Interviewer: The target is a DUF4031 domain-containing protein. The site is a mostly helical surface with adjoining loops, and the binder is an antibody Fv.

The target sequence is: MAVYVDDMRAPYRRMLMCHMLADTDDELHAMAALIGVARRWWQSPEKTSGSHYDICLTKRALAVKAGAVEITLRQASAMNLRRRATGELGPPEEALPWREMFRANARRA

The starting design is: VH: QVQLVQSGAEVKKPGASVKVSCKASGYRFEFFYVHWVRQAPGQGLEWMGYIYPILNLTKYNEKFRGKATMTSDTSASTAYMELSSLRSDDTAVYYCARKGKYSKALLYWGQGTTVTVSS VL: DIVMTQSPSTLSASVGDRVTITCKASQDISNYLAWYQQKPGKAPKLLISDASSLASGVPSRFSGSGSGTEFTLTISSLQPDDFATYFCQQYYSYPWTFGQGTKLEIK

Predicted starting complex, target first:
């Protein structure tokens, strides 16, 4: 239902980079095409902790203008963890509470 | 392997309440939404809301706010829906359901609980 | 609330026929649409998710298409087991809503 961009500012050459993720890969690829980000920037689930694009801050701004939801890097990390466990990212406002409860349940188990 | 098994049929008088249960097995209960869907006789399906056990969060369709109360017991892997102040138009089959792994579409359904409200 | 309108409400067809059921959304729902089959006395069964993705174990004669506001469910060659009521459902935004249903009767 949504595309998300985090607030990472990782240097890469002359750019600052962040992550873009989405509820589905179709939405992710559609946003990438809309903002002019080539498929080679896609990090597949096979190579990484979850499906996303690495995008520069200029492209991040275009994504936000096109309706992407801004999140924190910590939220993005927790949302990826949730997706690995349940198949859904979940809404960003649930991300950190979800991770805390997940860790509590893992210790109980 | 995922199973949702609901409590048995109920016959109630107007003004009473009823609590329907949905016992889950074959998955980590707390990590998935439990949705409730109703179907009045000869009619279509209506989404009533959900409970998310790990966060104890609920969302209701406004049509059922104040009528339905959704709760869960994680230790029993069971979701509950209570209907209050029953009226004859609350007569319906009530389903619990859960999404599949890769979509929010409802893949797993309980067998349904028929609630009949009559004088 | 997003209104889902199915057509036709009732459809009579013969075994072997190609059957198409349509579902219109009152606003753009992207591809967040499911199709369910329901037989009398039974829970709904998921056929199609995300407008076109066939659920596991569903025969390949079922297919879904569409995006945005208009969607179709197609049965390429109707079988006796396909006598049922069919519902579309959007999960784009809350509250989730279903179409009113299409009853498929075999002549």
């Amino acid at each position: 239902m949504a595309v998300y961009v985090d607030d990472m500012r990782a240097p890469y050459r002359r750019m600052l980079m962040c992550h873009m993720l989405a509820d589905t890969d179709d939405e992710l690829h559609a946003m990438a095409a809309l903002i002019g980000v080539a498929r080679r920037w896609w990090q597949s689930p096979e190579k990484t902790s979850g499906s996303h694009y690495d995008i520069c801050l200029t492209k991040r701004a275009l994504a936000v203008k096109a309706g992407a939801v801004e999140i924190t890097l910590r939220q993005a990390s927790a949302m990826n963890l949730r997706r690995r466990a349940t198949g859904e990212l979940g809404p960003p406002e649930e991300a950190l509470p979800w991770r805390e409860m997940f860790r509590a349940n893992a210790r109980r188990a | 392997q995922v199973q949702l098994v609901q409590s048995g049929a109920e016959v109630k008088k107007p003004g009473a309440s009823v609590k329907v249960s949905c016992k889950a097995s074959g998955y980590r209960f707390e990590f998935f939404y439990v949705h409730w869907v109703r179907q009045a006789p000869g009619q279509g399906l209506e989404w009533m809301g959900y409970i998310y056990p790990i966060l104890n969060l609920t969302k209701y369709n406004e049509k059922f706010r104040g009528k339905a109360t959704m709760t869960s017991d994680t230790s029993a892997s069971t979701a509950y829906m209570e209907l209050s102040s029953l009226r004859s138009d609350d007569t319906a089959v009530y389903y619990c359901a859960r999404k599949g792994k890769y979509s929010k579409a409802l893949l797993y359904w309980g067998q349904g609980t028929t609630v009949t409200v009559s004088s | 609330d997003i209104v889902m309108t199915q057509s036709p409400s009732t459809l009579s067809a013969s075994v072997g026929d190609r059957v198409t059921i349509t579902c219109k959304a009152s606003q753009d729902i992207s591809n967040y649409l499911a199709w369910y089959q329901q037989k009398p006395g039974k829970a709904p069964k998921l056929l199609i998710s995300d407008a076109s993705s066939l659920a596991s174990g569903v025969p390949s004669r079922f297919s879904g298409s569409g995006s945005g506001t208009e969607f179709t469910l197609t049965i390429s060659s109707l079988q006796p087991d396909d006598f049922a009521t069919y519902f579309c459902q959007q999960y784009y935004s809350y509250p989730w809503t279903f179409g009113q249903g299409t009853k498929l009767e075999i002549k």

How do they meet?

Designer: Mainly through the heavy-chain CDR loops, with light-chain CDR-L1 near the target's N-terminus. All structures and binding outcomes here are computed, not measured. Residues are numbered sequentially along each chain, not by an antibody scheme.

Interviewer: The first trial pairs heavy-chain Tyr52→Phe and Leu55→Phe in CDR-H2. Does that strengthen the hold on the target?

Designer: No, predicted binding gets far weaker, so the starting design stays. Originally, Tyr52 lies against target Arg82 and Trp98 and hydrogen-bonds to both, while Leu55 rests on target Glu94, Pro97 and Trp98. The variant has no reliable pose. The missing hydroxyl, the added bulk or both could be responsible.

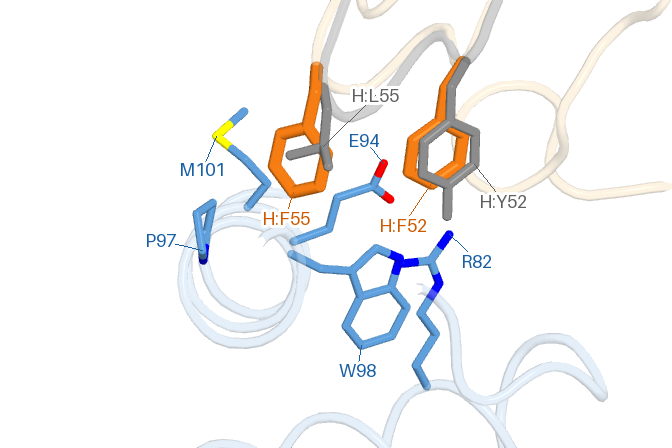
Heavy-chain Tyr52→Phe and Leu55→Phe are overlaid on the earlier pose, with old side chains gray, new ones orange, and target Arg82, Glu94, Pro97, Trp98 and Met101 blue. The close-ups each come from a single predicted structure, whose polar contacts are dashed; the discussion ignores those that don't recur across predictions.

Interviewer: Does a variant with heavy-chain Arg28→Asn and Glu30→Ile, in CDR-H1, hold on more tightly?

Designer: Seemingly yes, by the prediction, and it becomes the best design so far. Position 28 only grazes target Asn105 before and after, but Ile30 settles against that residue, which Glu30 hardly reached. Heavy-chain Phe31 adds contacts with target Thr86 and Trp98, and heavy-chain Lys101 gains a hydrogen bond to the target's Arg84 backbone, though heavy-chain Lys99 and Lys104 lose some contacts. Closer CDR-H1 packing may explain the gain, but neither mutation can take sole credit.

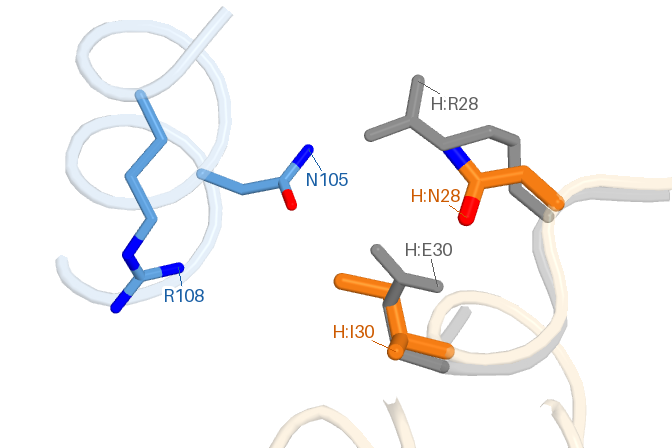
Heavy-chain Arg28→Asn and Glu30→Ile are shown with target Asn105 and Arg108.

Interviewer: Do heavy-chain Phe31→Met in CDR-H1 and Lys99→Arg in CDR-H3 leave binding unchanged?

Designer: No, predicted binding goes down, and neither is kept. Met31 retains the ring's contacts with target Trp98 and Phe102 but not Thr86. Arg99 preserves the salt bridge to target Glu88 and also packs against it. Heavy-chain Lys101 meanwhile lets go of target Arg84 and Thr86. A looser fit around Thr86 may be the cost, from either mutation or both.

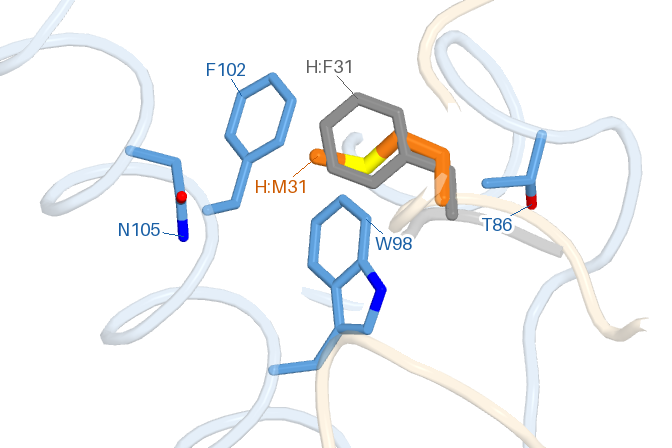
Heavy-chain Phe31→Met is shown with target Thr86, Trp98, Phe102 and Asn105.

Interviewer: What consequence does heavy-chain Lys101→Trp, in CDR-H3, have for binding?

Designer: Modelled binding becomes stronger, making this the best design so far. The lysine hydrogen-bonds to the target's Arg84 backbone and touches Thr86 and Gly87. Tryptophan gives up that bond but covers target Arg84, Ala85, Thr86 and Gly87, where small side chains plausibly let a flat ring come close. Heavy-chain Lys99 also regains a hydrogen bond to the target's Thr86 backbone.

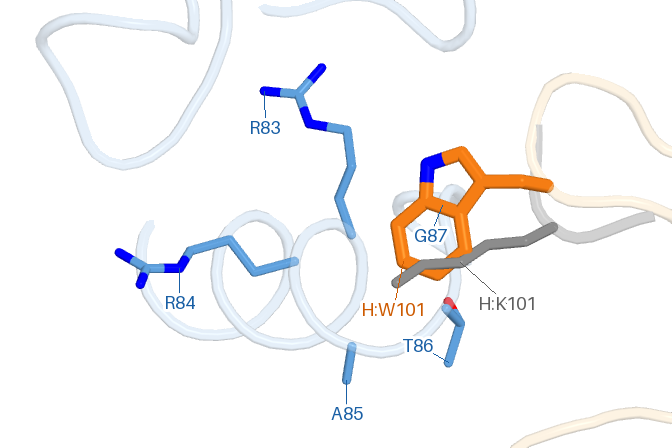
Heavy-chain Lys101→Trp is shown with target Arg83 through Gly87.

Interviewer: How does heavy-chain Trp101→Thr compare with the best design so far?

Designer: It is predicted to underperform, so Trp101 stays. Threonine only brushes target Thr86 and Gly87, and is probably too short to replace the ring's coverage. Heavy-chain Lys104 also loses its salt bridge to target Glu88. A new hydrogen bond from light-chain Tyr32 to the target's Met1 backbone apparently does not compensate.

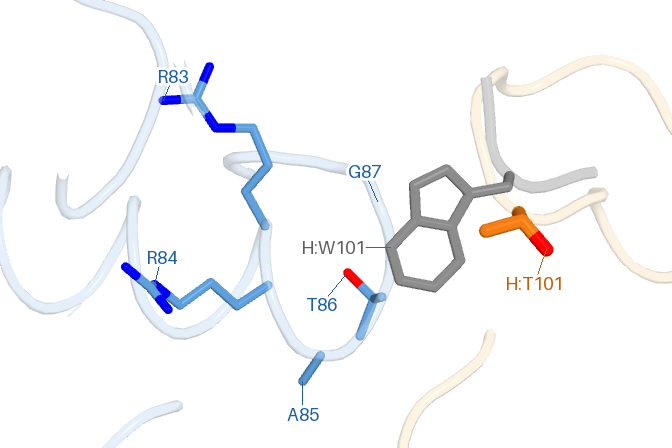
Heavy-chain Trp101→Thr is shown with target Arg83 through Gly87.

Interviewer: Does the heavy-chain Tyr52→Asn variant lose affinity?

Designer: Yes, much predicted affinity is lost, and Tyr52 stays. The variant cannot be placed with confidence. Asparagine can form hydrogen bonds, but it probably lacks the reach and flat surface that let tyrosine both bond to and lean on target Arg82 and Trp98.

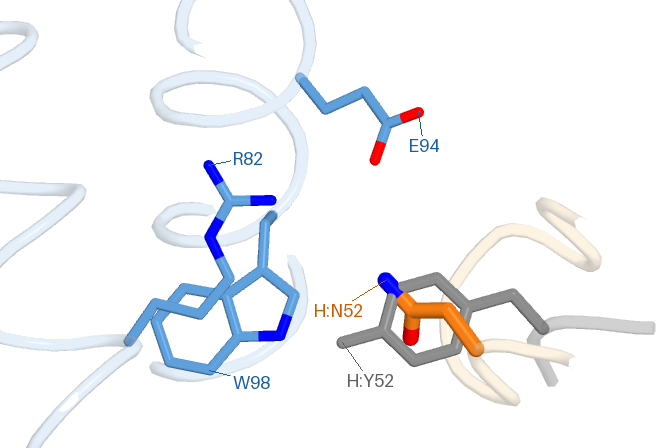
Heavy-chain Tyr52→Asn is shown with target Arg82, Glu94 and Trp98.

Interviewer: Does light-chain Tyr32→His, in CDR-L1, strengthen the hold?

Designer: No, predicted binding stays roughly where it was, and the mutation is not carried forward. Tyrosine touches target Met1 and Thr24 and hydrogen-bonds to Glu27. Histidine keeps that bond and shifts its packing to Glu27. Heavy-chain Phe31 and Lys104 shed some contacts too, with little apparent cost. This position seems to accept another polar ring.

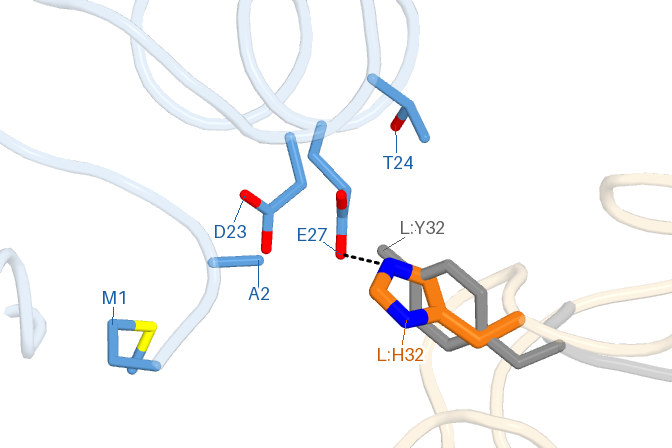
Light-chain Tyr32→His is shown with target Met1, Thr24, Glu27 and their neighbours.

Interviewer: Does a variant with heavy-chain Leu57→Trp in CDR-H2 and Lys104→Arg in CDR-H3 hold on more tightly?

Designer: Seemingly not; its modelled grip loosens greatly, and both are dropped. Beforehand, Leu57 rests on target Glu94, while Lys104 touches target Met1 and forms a salt bridge with Glu88. Both replacements are larger, so crowding is possible, but no dependable pose emerges and their effects cannot be separated.

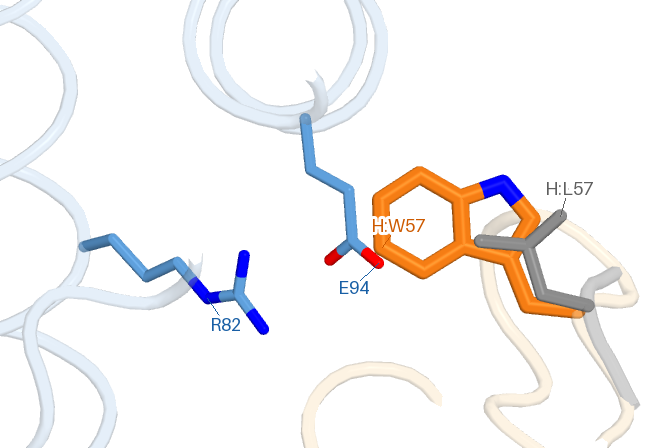
Heavy-chain Leu57→Trp is overlaid on the earlier pose beside target Arg82 and Glu94.

Interviewer: Does heavy-chain Leu55→Lys leave binding unchanged?

Designer: No, computed binding goes down sharply, so Leu55 stays. Leucine fits against target Glu94, Pro97 and Trp98, whereas the lysine variant finds no convincing placement. Although glutamate could pair with a positive charge, the proline and tryptophan probably make this patch better suited to a nonpolar side chain.

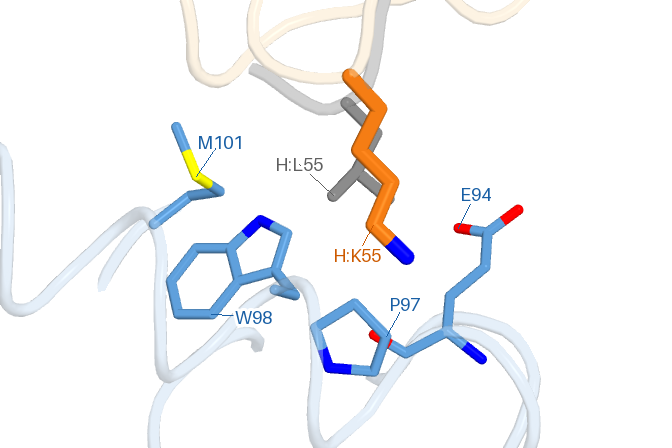
Heavy-chain Leu55→Lys is overlaid on the earlier pose beside target Glu94, Pro97, Trp98 and Met101.

Interviewer: What consequence do heavy-chain Ile54→Met and Leu55→Ile have together?

Designer: Predicted binding becomes much weaker, and neither is kept. Ile54 sits on target Trp98 and Met101, next to Leu55's patch, and the variant's pose is uncertain. Both replacements remain hydrophobic, which suggests that shape matters in this part of CDR-H2, though either mutation might be responsible.

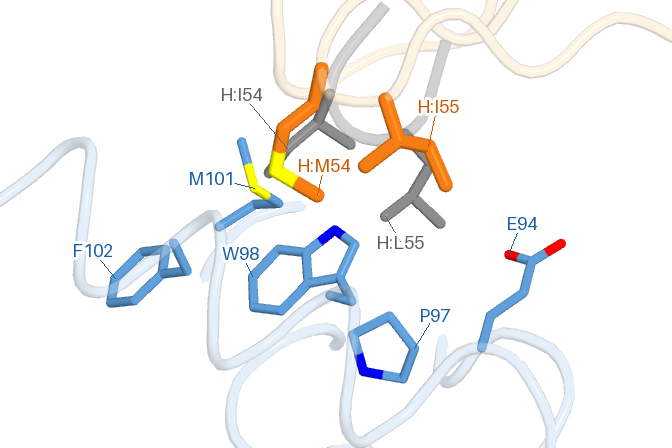
Heavy-chain Ile54→Met and Leu55→Ile are overlaid on the earlier pose beside target Glu94, Pro97, Trp98, Met101 and Phe102.

Interviewer: How does light-chain Tyr91→Asp, in CDR-L3, compare with the best design so far?

Designer: It is expected to underperform by a wide margin, so Tyr91 stays. Tyrosine only skims target Met1 and aspartate makes no consistent contact, so direct contacts do not explain a loss this large. Heavy-chain Lys99, Trp101 and Lys104 lose contacts with target Thr86, Arg84 and Met1, respectively. The tyrosine may therefore help support CDR-H3.

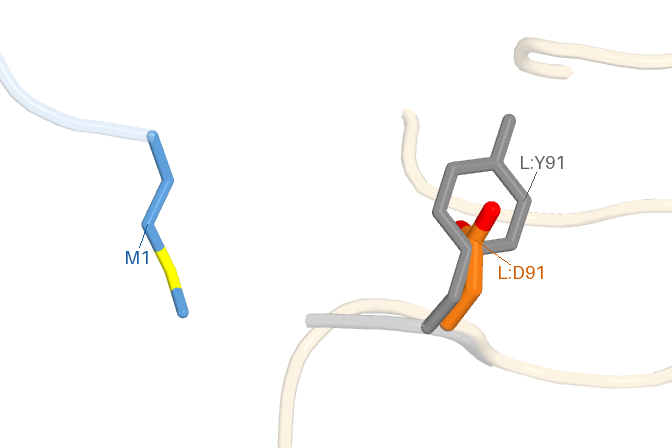
Light-chain Tyr91→Asp is shown with target Met1.

Interviewer: Does heavy-chain Tyr52→Phe on its own cost affinity?

Designer: Yes, the predicted loss is large, and Tyr52 stays. No trustworthy pose remains. Phenylalanine keeps the ring but lacks the hydroxyl, so the hydrogen bonds to target Arg82 and Trp98 probably matter. With the asparagine trial, this suggests that the position needs both ring and hydroxyl.

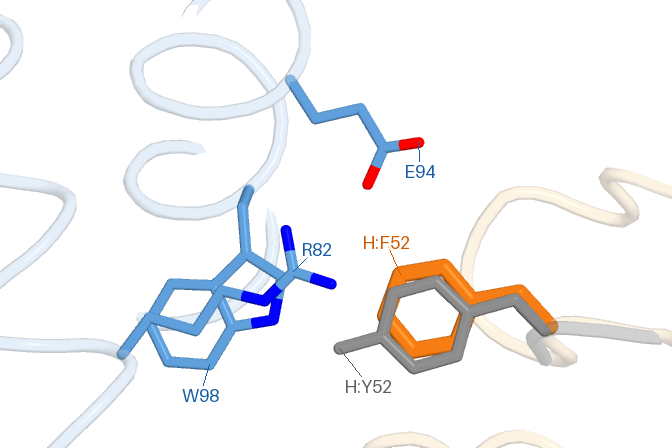
Heavy-chain Tyr52→Phe is overlaid on the earlier pose beside target Arg82, Glu94 and Trp98.

Interviewer: Does heavy-chain Trp101→Asn strengthen the hold?

Designer: No, modelled binding gets weaker, and Trp101 is retained. Where tryptophan spans target Arg84 through Gly87, asparagine scarcely reaches Thr86 and Gly87. The salt bridge from heavy-chain Lys104 to target Glu88 also goes. As with threonine, a small polar side chain seems to offer too little surface.

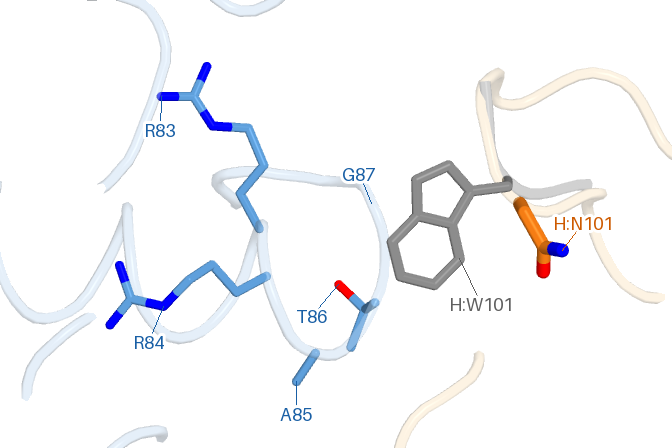
Heavy-chain Trp101→Asn is shown with target Arg83 through Gly87.

Interviewer: Does the variant with heavy-chain Phe32→Asn, in CDR-H1, hold on more tightly?

Designer: Seemingly not; its predicted grip is far looser, so Phe32 stays. The ring presses against target Thr86, and with asparagine the complex has no well-defined arrangement. That contact alone hardly explains so large a drop, so the ring may also help shape the antibody's loops.

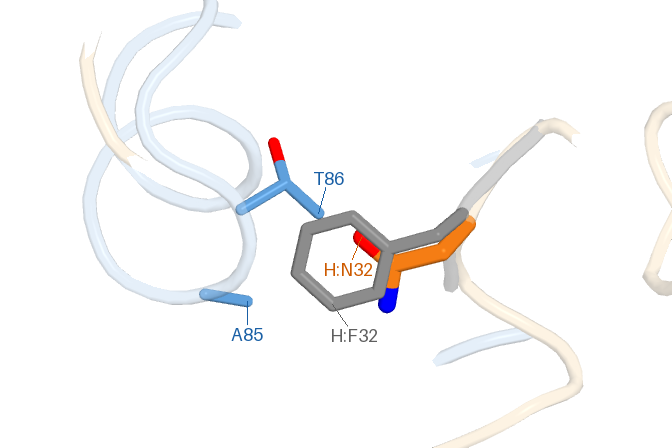
Heavy-chain Phe32→Asn is overlaid on the earlier pose beside target Ala85 and Thr86.

Interviewer: Does heavy-chain Phe31→Ile leave binding unchanged?

Designer: No, predicted binding goes up, and this becomes the best design so far. Isoleucine keeps the contacts with target Thr86, Trp98 and Phe102 and adds Ala85. Heavy-chain Ile54 also reaches target Phe102, while heavy-chain Lys104 leaves target Met1. A compact, branched side chain may fit this hollow better than a ring.

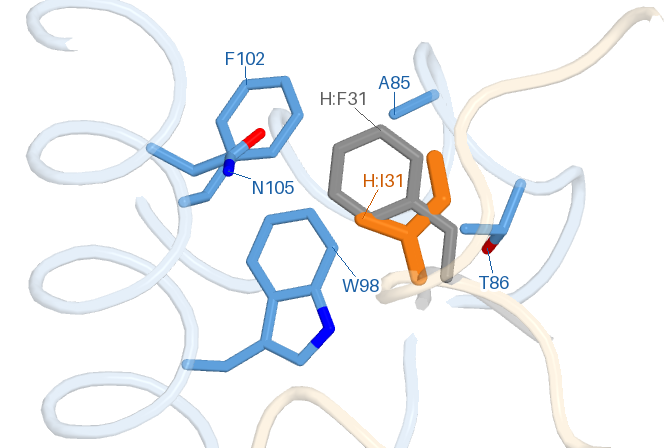
Heavy-chain Phe31→Ile is shown with target Ala85, Thr86, Trp98, Phe102 and Asn105.

Interviewer: What consequence does heavy-chain Lys104→Ala have?

Designer: Computed binding becomes far weaker, so Lys104 stays. The lysine lies against target Glu88, while the alanine variant has no reliable placement. Losing both length and positive charge beside an acidic residue is a plausible cause.

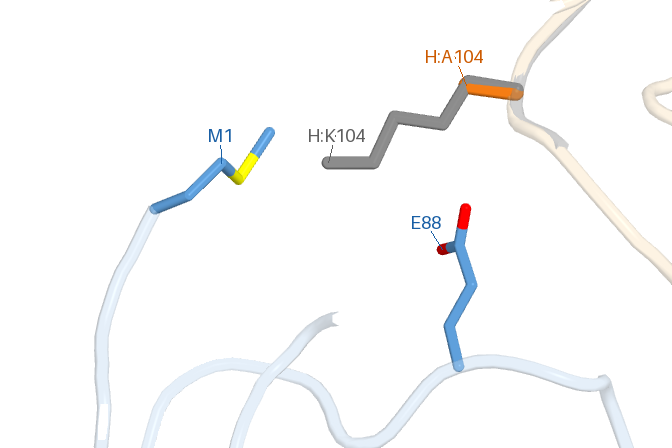
Heavy-chain Lys104→Ala is overlaid on the earlier pose beside target Met1 and Glu88.

Interviewer: Which design is best overall?

Designer: The one carrying heavy-chain Arg28→Asn, Glu30→Ile, Phe31→Ile and Lys101→Trp. It is predicted to bind far better than the start, with a confidently modelled interface.

Its sequence is: VH: QVQLVQSGAEVKKPGASVKVSCKASGYNFIIFYVHWVRQAPGQGLEWMGYIYPILNLTKYNEKFRGKATMTSDTSASTAYMELSSLRSDDTAVYYCARKGWYSKALLYWGQGTTVTVSS VL: DIVMTQSPSTLSASVGDRVTITCKASQDISNYLAWYQQKPGKAPKLLISDASSLASGVPSRFSGSGSGTEFTLTISSLQPDDFATYFCQQYYSYPWTFGQGTKLEIK

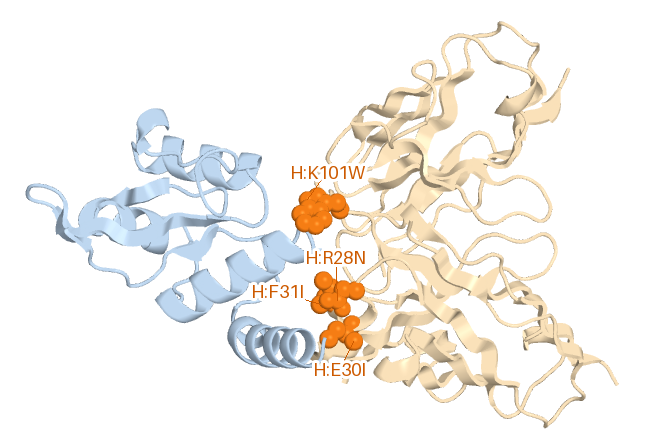
The whole final complex shows the target in pale blue and the binder in pale orange, with side chains that differ from the start as orange spheres.

Interviewer: What does this target want from a binder?

Designer: The predictions favor well-fitted hydrophobic side chains around target Trp98 and Phe102, supplied by heavy-chain Ile31, Ile54 and Leu55. They favor tyrosine at heavy-chain position 52, bonding to target Arg82 and Trp98, with heavy-chain Tyr33 also bonding to Arg82. Along target Arg84 through Glu88, they favor heavy-chain Trp101's broad ring, Phe32 against the threonine, and Lys99 and Lys104 beside the glutamate. Heavy-chain Ile30 meets target Asn105, though its benefit appears only together with heavy-chain Asn28.

They disfavor removing the ring or hydroxyl at heavy-chain position 52, placing lysine at 55, putting small polar residues at 32 or 101, and trimming 104 to alanine. Even conservative mutations at 54 and 55 fare poorly as a pair. Light-chain position 32 tolerates histidine, but the predictions favor keeping light-chain Tyr91 over aspartate, despite how little it touches the target.